Target, the bacterial flagellar secretion chaperone FliS: MFEPQEGYDAYQFAATQAKAASADPHQLVLMLMDGLLDEIARAEGHILARQYERKGQSINKCLQILGGLDSALDMDKGGELASNLHRLYDYCGQRLFEISVANDVAGFAEVRRILLELKEGWEAMARHPR

Starting nanobody: QVQLVESGGGLVQAGGSLRLSCAASGFTSRNAAMTWYRQAPGKEREWVAAIDLDSGETHYADSVKGRFTISRDNAKNTVYLQMNSLKPEDTAVYYCNVQLLIRSRRIVQYWGQGTQVTVSA

Modelled complex:
Amino acid sequence: MFEPQEGYDAYQFAATQAKAASADPHQLVLMLMDGLLDEIARAEGHILARQYERKGQSINKCLQILGGLDSALDMDKGGELASNLHRLYDYCGQRLFEISVANDVAGFAEVRRILLELKEGWEAMARHPR
Amino acid sequence: QVQLVESGGGLVQAGGSLRLSCAASGFTSRNAAMTWYRQAPGKEREWVAAIDLDSGETHYADSVKGRFTISRDNAKNTVYLQMNSLKPEDTAVYYCNVQLLIRSRRIVQYWGQGTQVTVSA
């Protein structure tokens, strides 16, 4: 069954993910990284506004996106790189939990920096496809 | 079932001390943390202090550093907030909160009912 609005939104989200999965896998990872950075910014804003329930929702969306990035890893062919990314995504998830516990807005800087470095490296791979 | 029971609130004169307790049950302590918040009438809820139940690491709001100490009793699954050098602006309902990280994918929060702390001048 479904609530009409939430059910439709969840269905549209799944359809968008199916389209992204059939498109360039490289672009899917970039989309997820951008979405994660956006949700970090929302979580930071919620802490500053003392909206702790909404902060929890934004942090949970961050964890969901990290799960999506982790699921996109090709462990069979990715080797050491895939293993390193998996560990880095786990680290980010743990840091976001610690940030949420302490409402430590300064802590987001480390996570944001890591994600920006990953995004830059991912973009560089598109320029050098060999 | 997660249960949080606060106690230790009351009336105290400025400069005095109180010790709040939060007895917790219904979850494992792995990937869990407990936090104190407070809310005065007509004001926004304020974060006070937190402790990670695995590592024991503690964190404090600037307004309470040096005056408040959060701690845990490993044997009793209980978290304490020792409040020293109390000021009238510390008057609030104090809430215990627990955050659980479930399978690295989701944070679930639970709140206690609160305990009143009143600091008279």

The site is largely helical. The binder's CDR3 lies across target N60, L63, G67, D70 and F97, while CDR1, CDR2 and the framework cover target V101, A102 and the area around Y52. Numbering is sequential along each chain. All structures and changes in binding are predictions, not measurements.

Round 1 tests T35V/L101G/R105P. Binder T35 grazes target V101, L101 rests on target F97, and R105 meets target G67 and pairs with D70. Predicted binding is sharply reduced. No reliable pose emerges; glycine and proline may both remove contacts and distort CDR3.

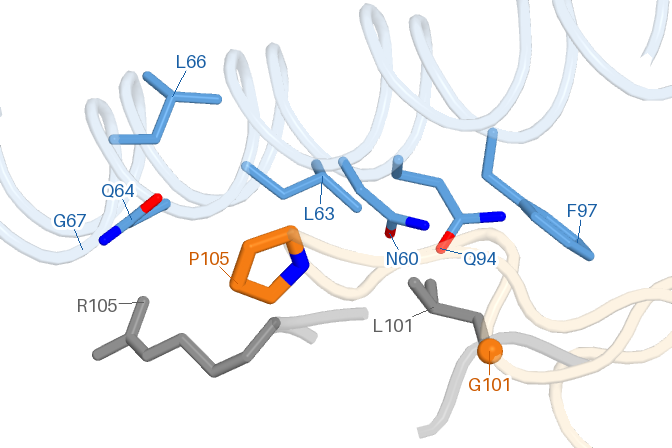
R105P and L101G overlaid on the earlier pose near target G67 and F97, with old side chains gray, new ones orange and target residues blue. Each close-up shows one of several predicted models, with close polar atoms joined by dashes; the description keeps to bonds found in a majority of the models.

Round 2 tests R103T/R105W. Binder R103 has no stable partner, while R105 holds the salt bridge to target D70. The pair is expected to enhance affinity and becomes the incumbent. T103 remains free, but W105 spreads over target L66, G67, D70, Y89 and D90. Burying a broad ring between helices probably outweighs the lost charge pair.

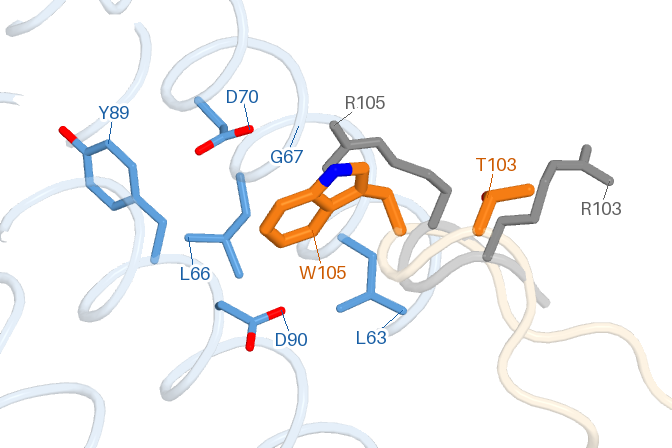
R105W and R103T with target L66, G67, D70, Y89 and D90.

Round 3 introduces A50Y/L100A/R106G/Q109R. Binder A50 touches target V101, L100 grazes target F97, R106 skims target N60 and L63, and Q109 is unengaged. The calculation strongly disfavors the set. The variant cannot be placed with confidence, so contacts offer no explanation.

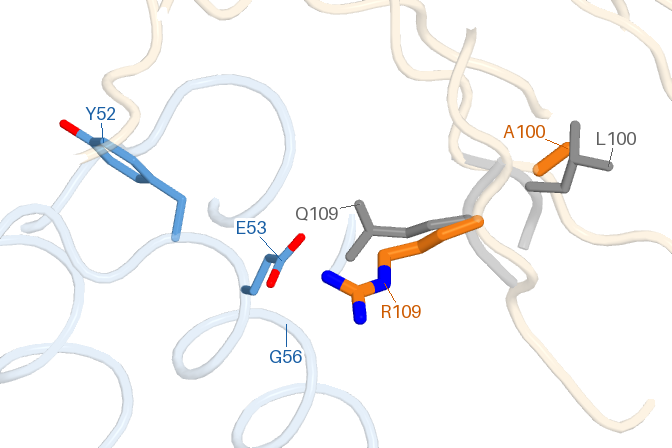
Q109R and L100A overlaid on the earlier pose near target Y52, E53 and G56.

In round 4, L101I/I107V changes the leucine against target Q94 and F97 and the isoleucine against target L63 and F97. The variant underperforms in silico. V107 keeps those partners and its backbone hydrogen bond to target N60, but I101 loses target Q94. Shorter reach at either position may loosen the fit.

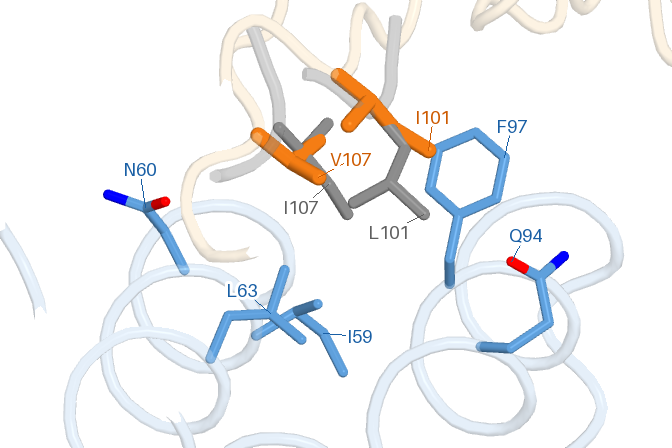
I107V and L101I with target N60, L63, Q94 and F97.

Round 5 brings A33R/S104Y. Binder A33 sits against target V101, and S104 brushes target L63 and D90. Expected affinity falls steeply. No dependable pose is found, though arginine may be hard to accommodate beside the nonpolar target V101.

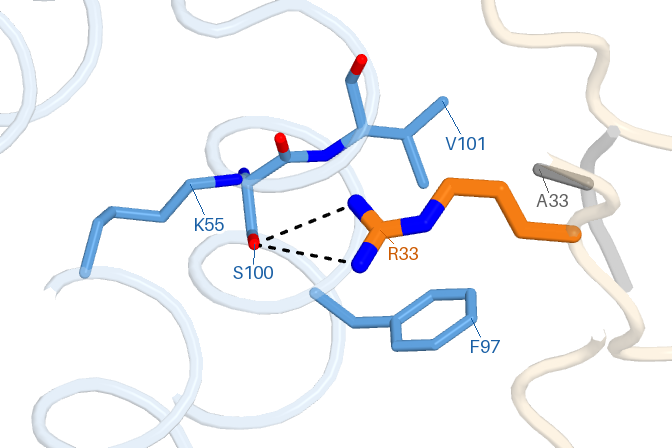
A33R with target K55, F97, S100 and V101.

Round 6 tests A33Y/R106T/I107F/Q109N. Binder A33 contacts target V101, and I107 target N60, L63 and F97; R106 and Q109 touch little or nothing. Predicted binding is greatly reduced. Yet Y33 adds target F97, and F107 adds target G56 and I59. The contacts do not explain the loss, although the larger rings could strain the fit.

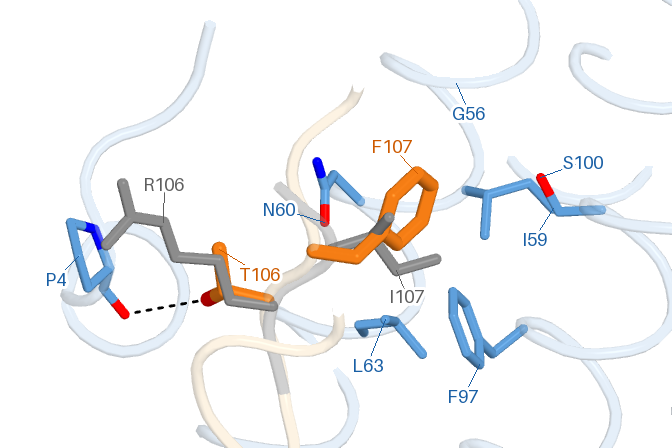
I107F and R106T with target G56, I59, N60, L63 and F97.

Round 7 introduces D52F/Q99A/L101R. Binder D52 has no steady partner, Q99 touches target F97 and hydrogen-bonds to S100, and L101 lies on target Q94 and F97. The calculation favors this variant, making it the incumbent. F52 now covers target E98 and V101, while A99 makes only glancing contact. R101 lies along target G93, Q94 and F97, forming a salt bridge with D90 and a hydrogen bond with Q94. Arginine's stem probably stands in for leucine while its tip reaches polar partners, though no edit is tested alone.

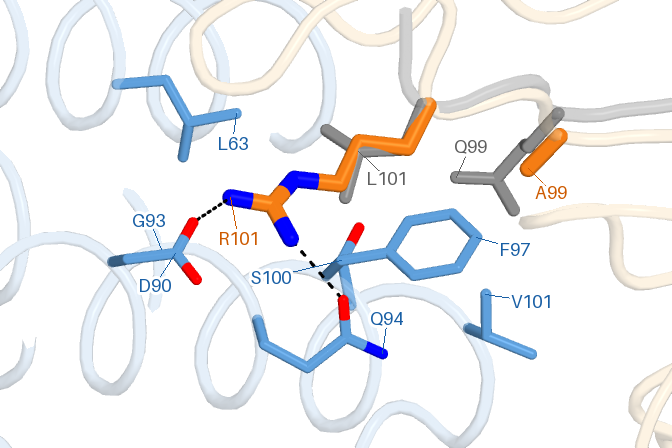
L101R and Q99A with target D90, Q94, F97 and S100.

In round 8, R101D/S104M/W105Y replaces the arginine paired with target D90, the serine grazing it, and the tryptophan spanning target L66 and Y89. This variant underperforms badly in silico. M104 meets target D90, but D101 retains only target F97, and Y105 only target G67. Repulsion between binder D101 and target D90 may compound the loss of ring area.

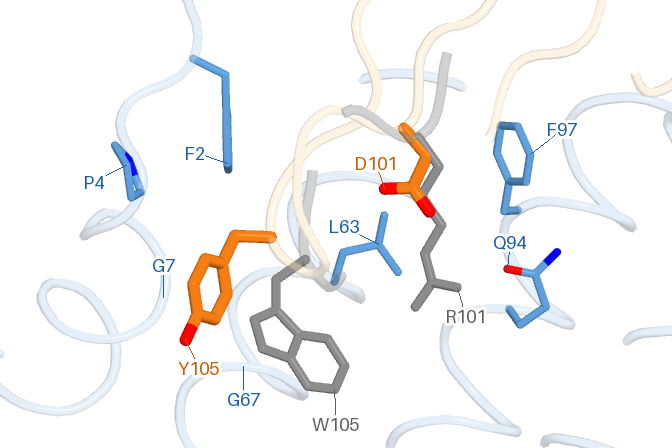
W105Y and R101D with target L63, G67, Q94 and F97.

Round 9 applies A33S/A50F to two alanines beside target V101, the second only just reaching it. The edits are expected to reduce affinity. S33 keeps that contact and F50 meets target V101 and A102, but binder W47 and H59 both lose A102. The new ring seems to displace its neighbors.

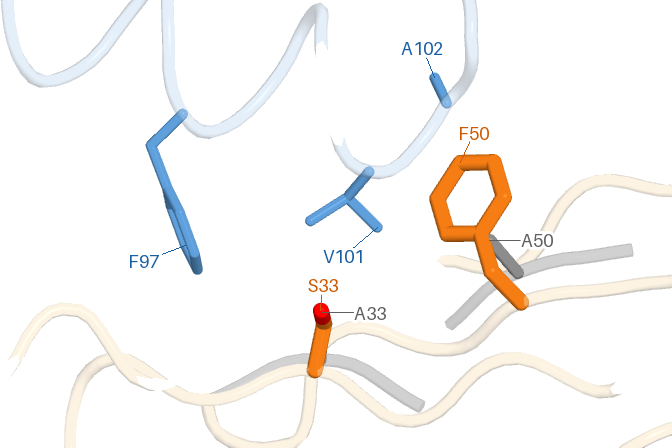
A33S and A50F with target F97, V101 and A102.

Round 10 tests A32I/A99P. Both alanines skim target F97, and A99 also skims target V101. Predicted binding is essentially unchanged, and the incumbent stays. P99 settles against both residues and binder A50 closes on V101, while I32 has no lasting contact. Small gains and losses may cancel.

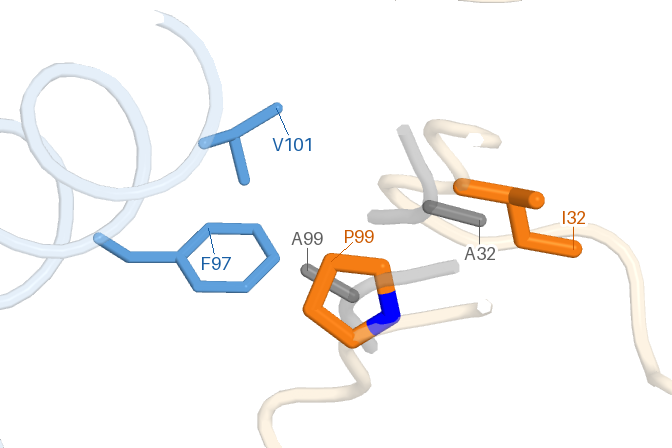
A99P and A32I with target F97 and V101.

Round 11 brings N31T/F52Y/S104T/W105I. Binder N31 and S104 make light contact, F52 covers target E98 and V101, and W105 bridges target L66 and Y89. The set is disfavored by the calculation. T31 meets target F97, and binder Y52 adds a hydrogen bond to the target E98 backbone. However, I105 reaches only target L63 and Q64, and R101 loses its salt bridge. These losses probably dominate.

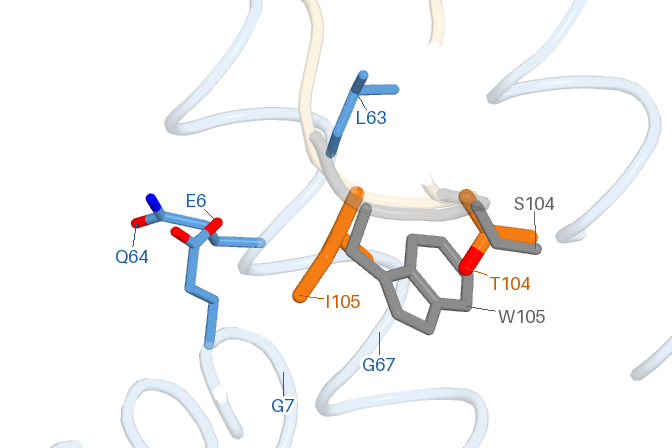
W105I and S104T near target L63, Q64 and G67, with the old binder overlaid on the new pose.

Round 12 introduces D54E/S104L/V108D/Q109E. Only S104 touches the target, lightly, at L63 and D90. The variant outperforms the incumbent in silico and replaces it. L104 grazes target L63, H86 and D90, E109 grazes target G56, and E54 and D108 stay unengaged. Such faint contacts do not explain the gain; added negative charge might complement target K55 at a distance.

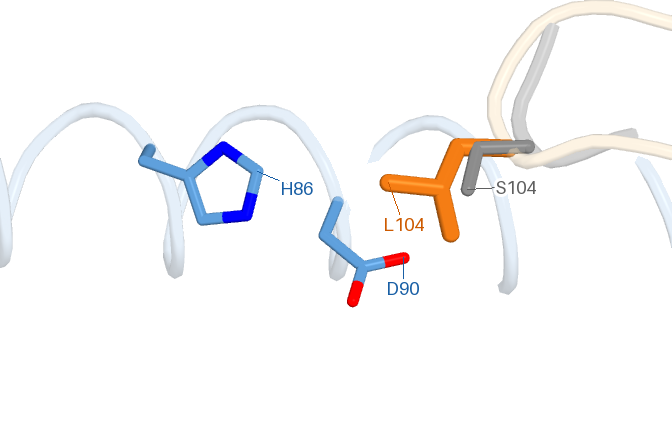
S104L with target H86 and D90.

Round 13 tests F52P/L100T/L104F/D108A. Binder F52 rests on target E98 and V101, the leucines make glancing contacts, and D108 makes none. A large drop in affinity is predicted. F104 meets target D90 and T100 still grazes target F97, but P52 loses both partners. Losing that aromatic ring, perhaps with a distorted CDR2 backbone, is a plausible cause.

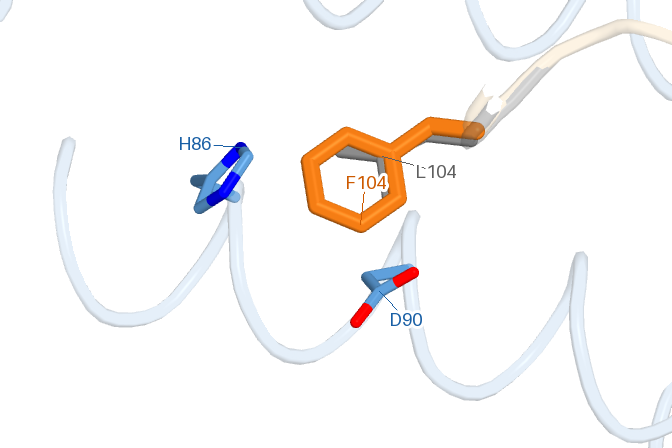
L104F with target H86 and D90.

Round 14 applies F52T/R101K/I107L/E109D. Binder F52 covers target E98 and V101, R101 pairs with target D90, I107 lies on target L63 and F97, and E109 brushes target G56. Predicted binding is reduced. T52 disengages, K101 keeps target Q94 and F97 but misses D90, and L107 trades target L63 for I59. Positive charge alone may not reproduce arginine's reach and hydrogen bonding.

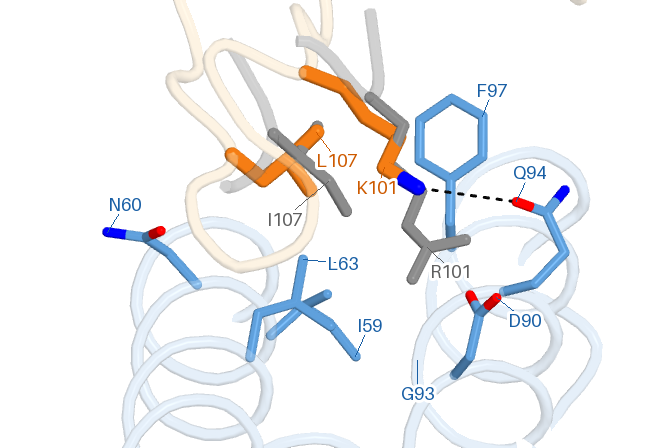
I107L and R101K with target I59, L63, D90, Q94 and F97.

Round 15 brings A32W/R101T/W105S. Binder A32 skims target F97, R101 engages target D90, G93, Q94 and F97, and W105 spans target L66 and Y89. The calculation disfavors the variant. W32 gains nothing, T101 loses steady contact, and S105 only brushes target N60, L63 and Q64. The two small polar residues probably leave the helical face uncovered.

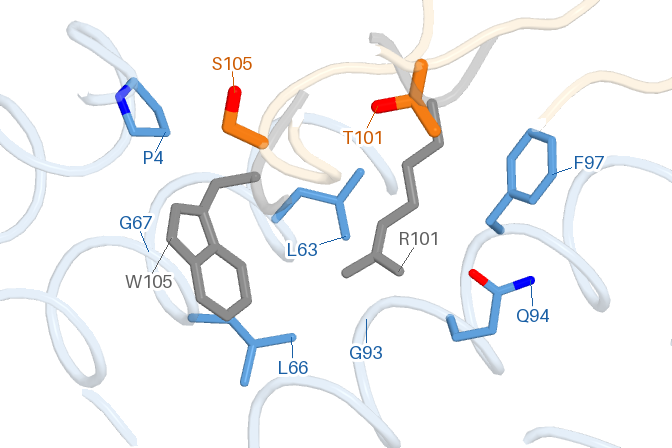
W105S and R101T with target L63, L66, G67, Q94 and F97.

The best design is the incumbent from round 12, with greatly improved predicted binding over the start. It carries D52F/D54E/Q99A/L101R/R103T/S104L/R105W/V108D/Q109E, and its interface is modelled with confidence.

Final nanobody: QVQLVESGGGLVQAGGSLRLSCAASGFTSRNAAMTWYRQAPGKEREWVAAIFLESGETHYADSVKGRFTISRDNAKNTVYLQMNSLKPEDTAVYYCNVALRITLWRIDEYWGQGTQVTVSA

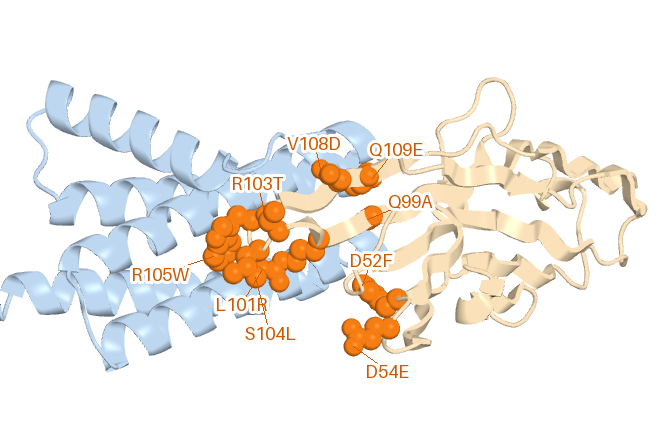
The final complex, with the target pale blue, the binder pale orange and side chains that differ from the start as orange spheres.

Against FliS, the predictions favor three CDR3 anchors: tryptophan at 105 across target L66, G67 and Y89; arginine at 101, lying along target F97 and bonding to D90 and Q94; and isoleucine at 107 on target L63 and F97, its backbone bonded to N60. They also favor an aromatic ring at binder 52 over target E98 and V101, with alanine retained at 33 and 50. Binder Y37, E44, W47 and H59 complete the interface around target R50, Y52, A102 and N103. Because edits come in groups, individual preferences remain inferences. On that basis, the calculations argue against bulk at binder 33 or 50, smaller residues at 52, 101 or 105, an acid at 101, and replacing I107, even when the replacement adds contacts.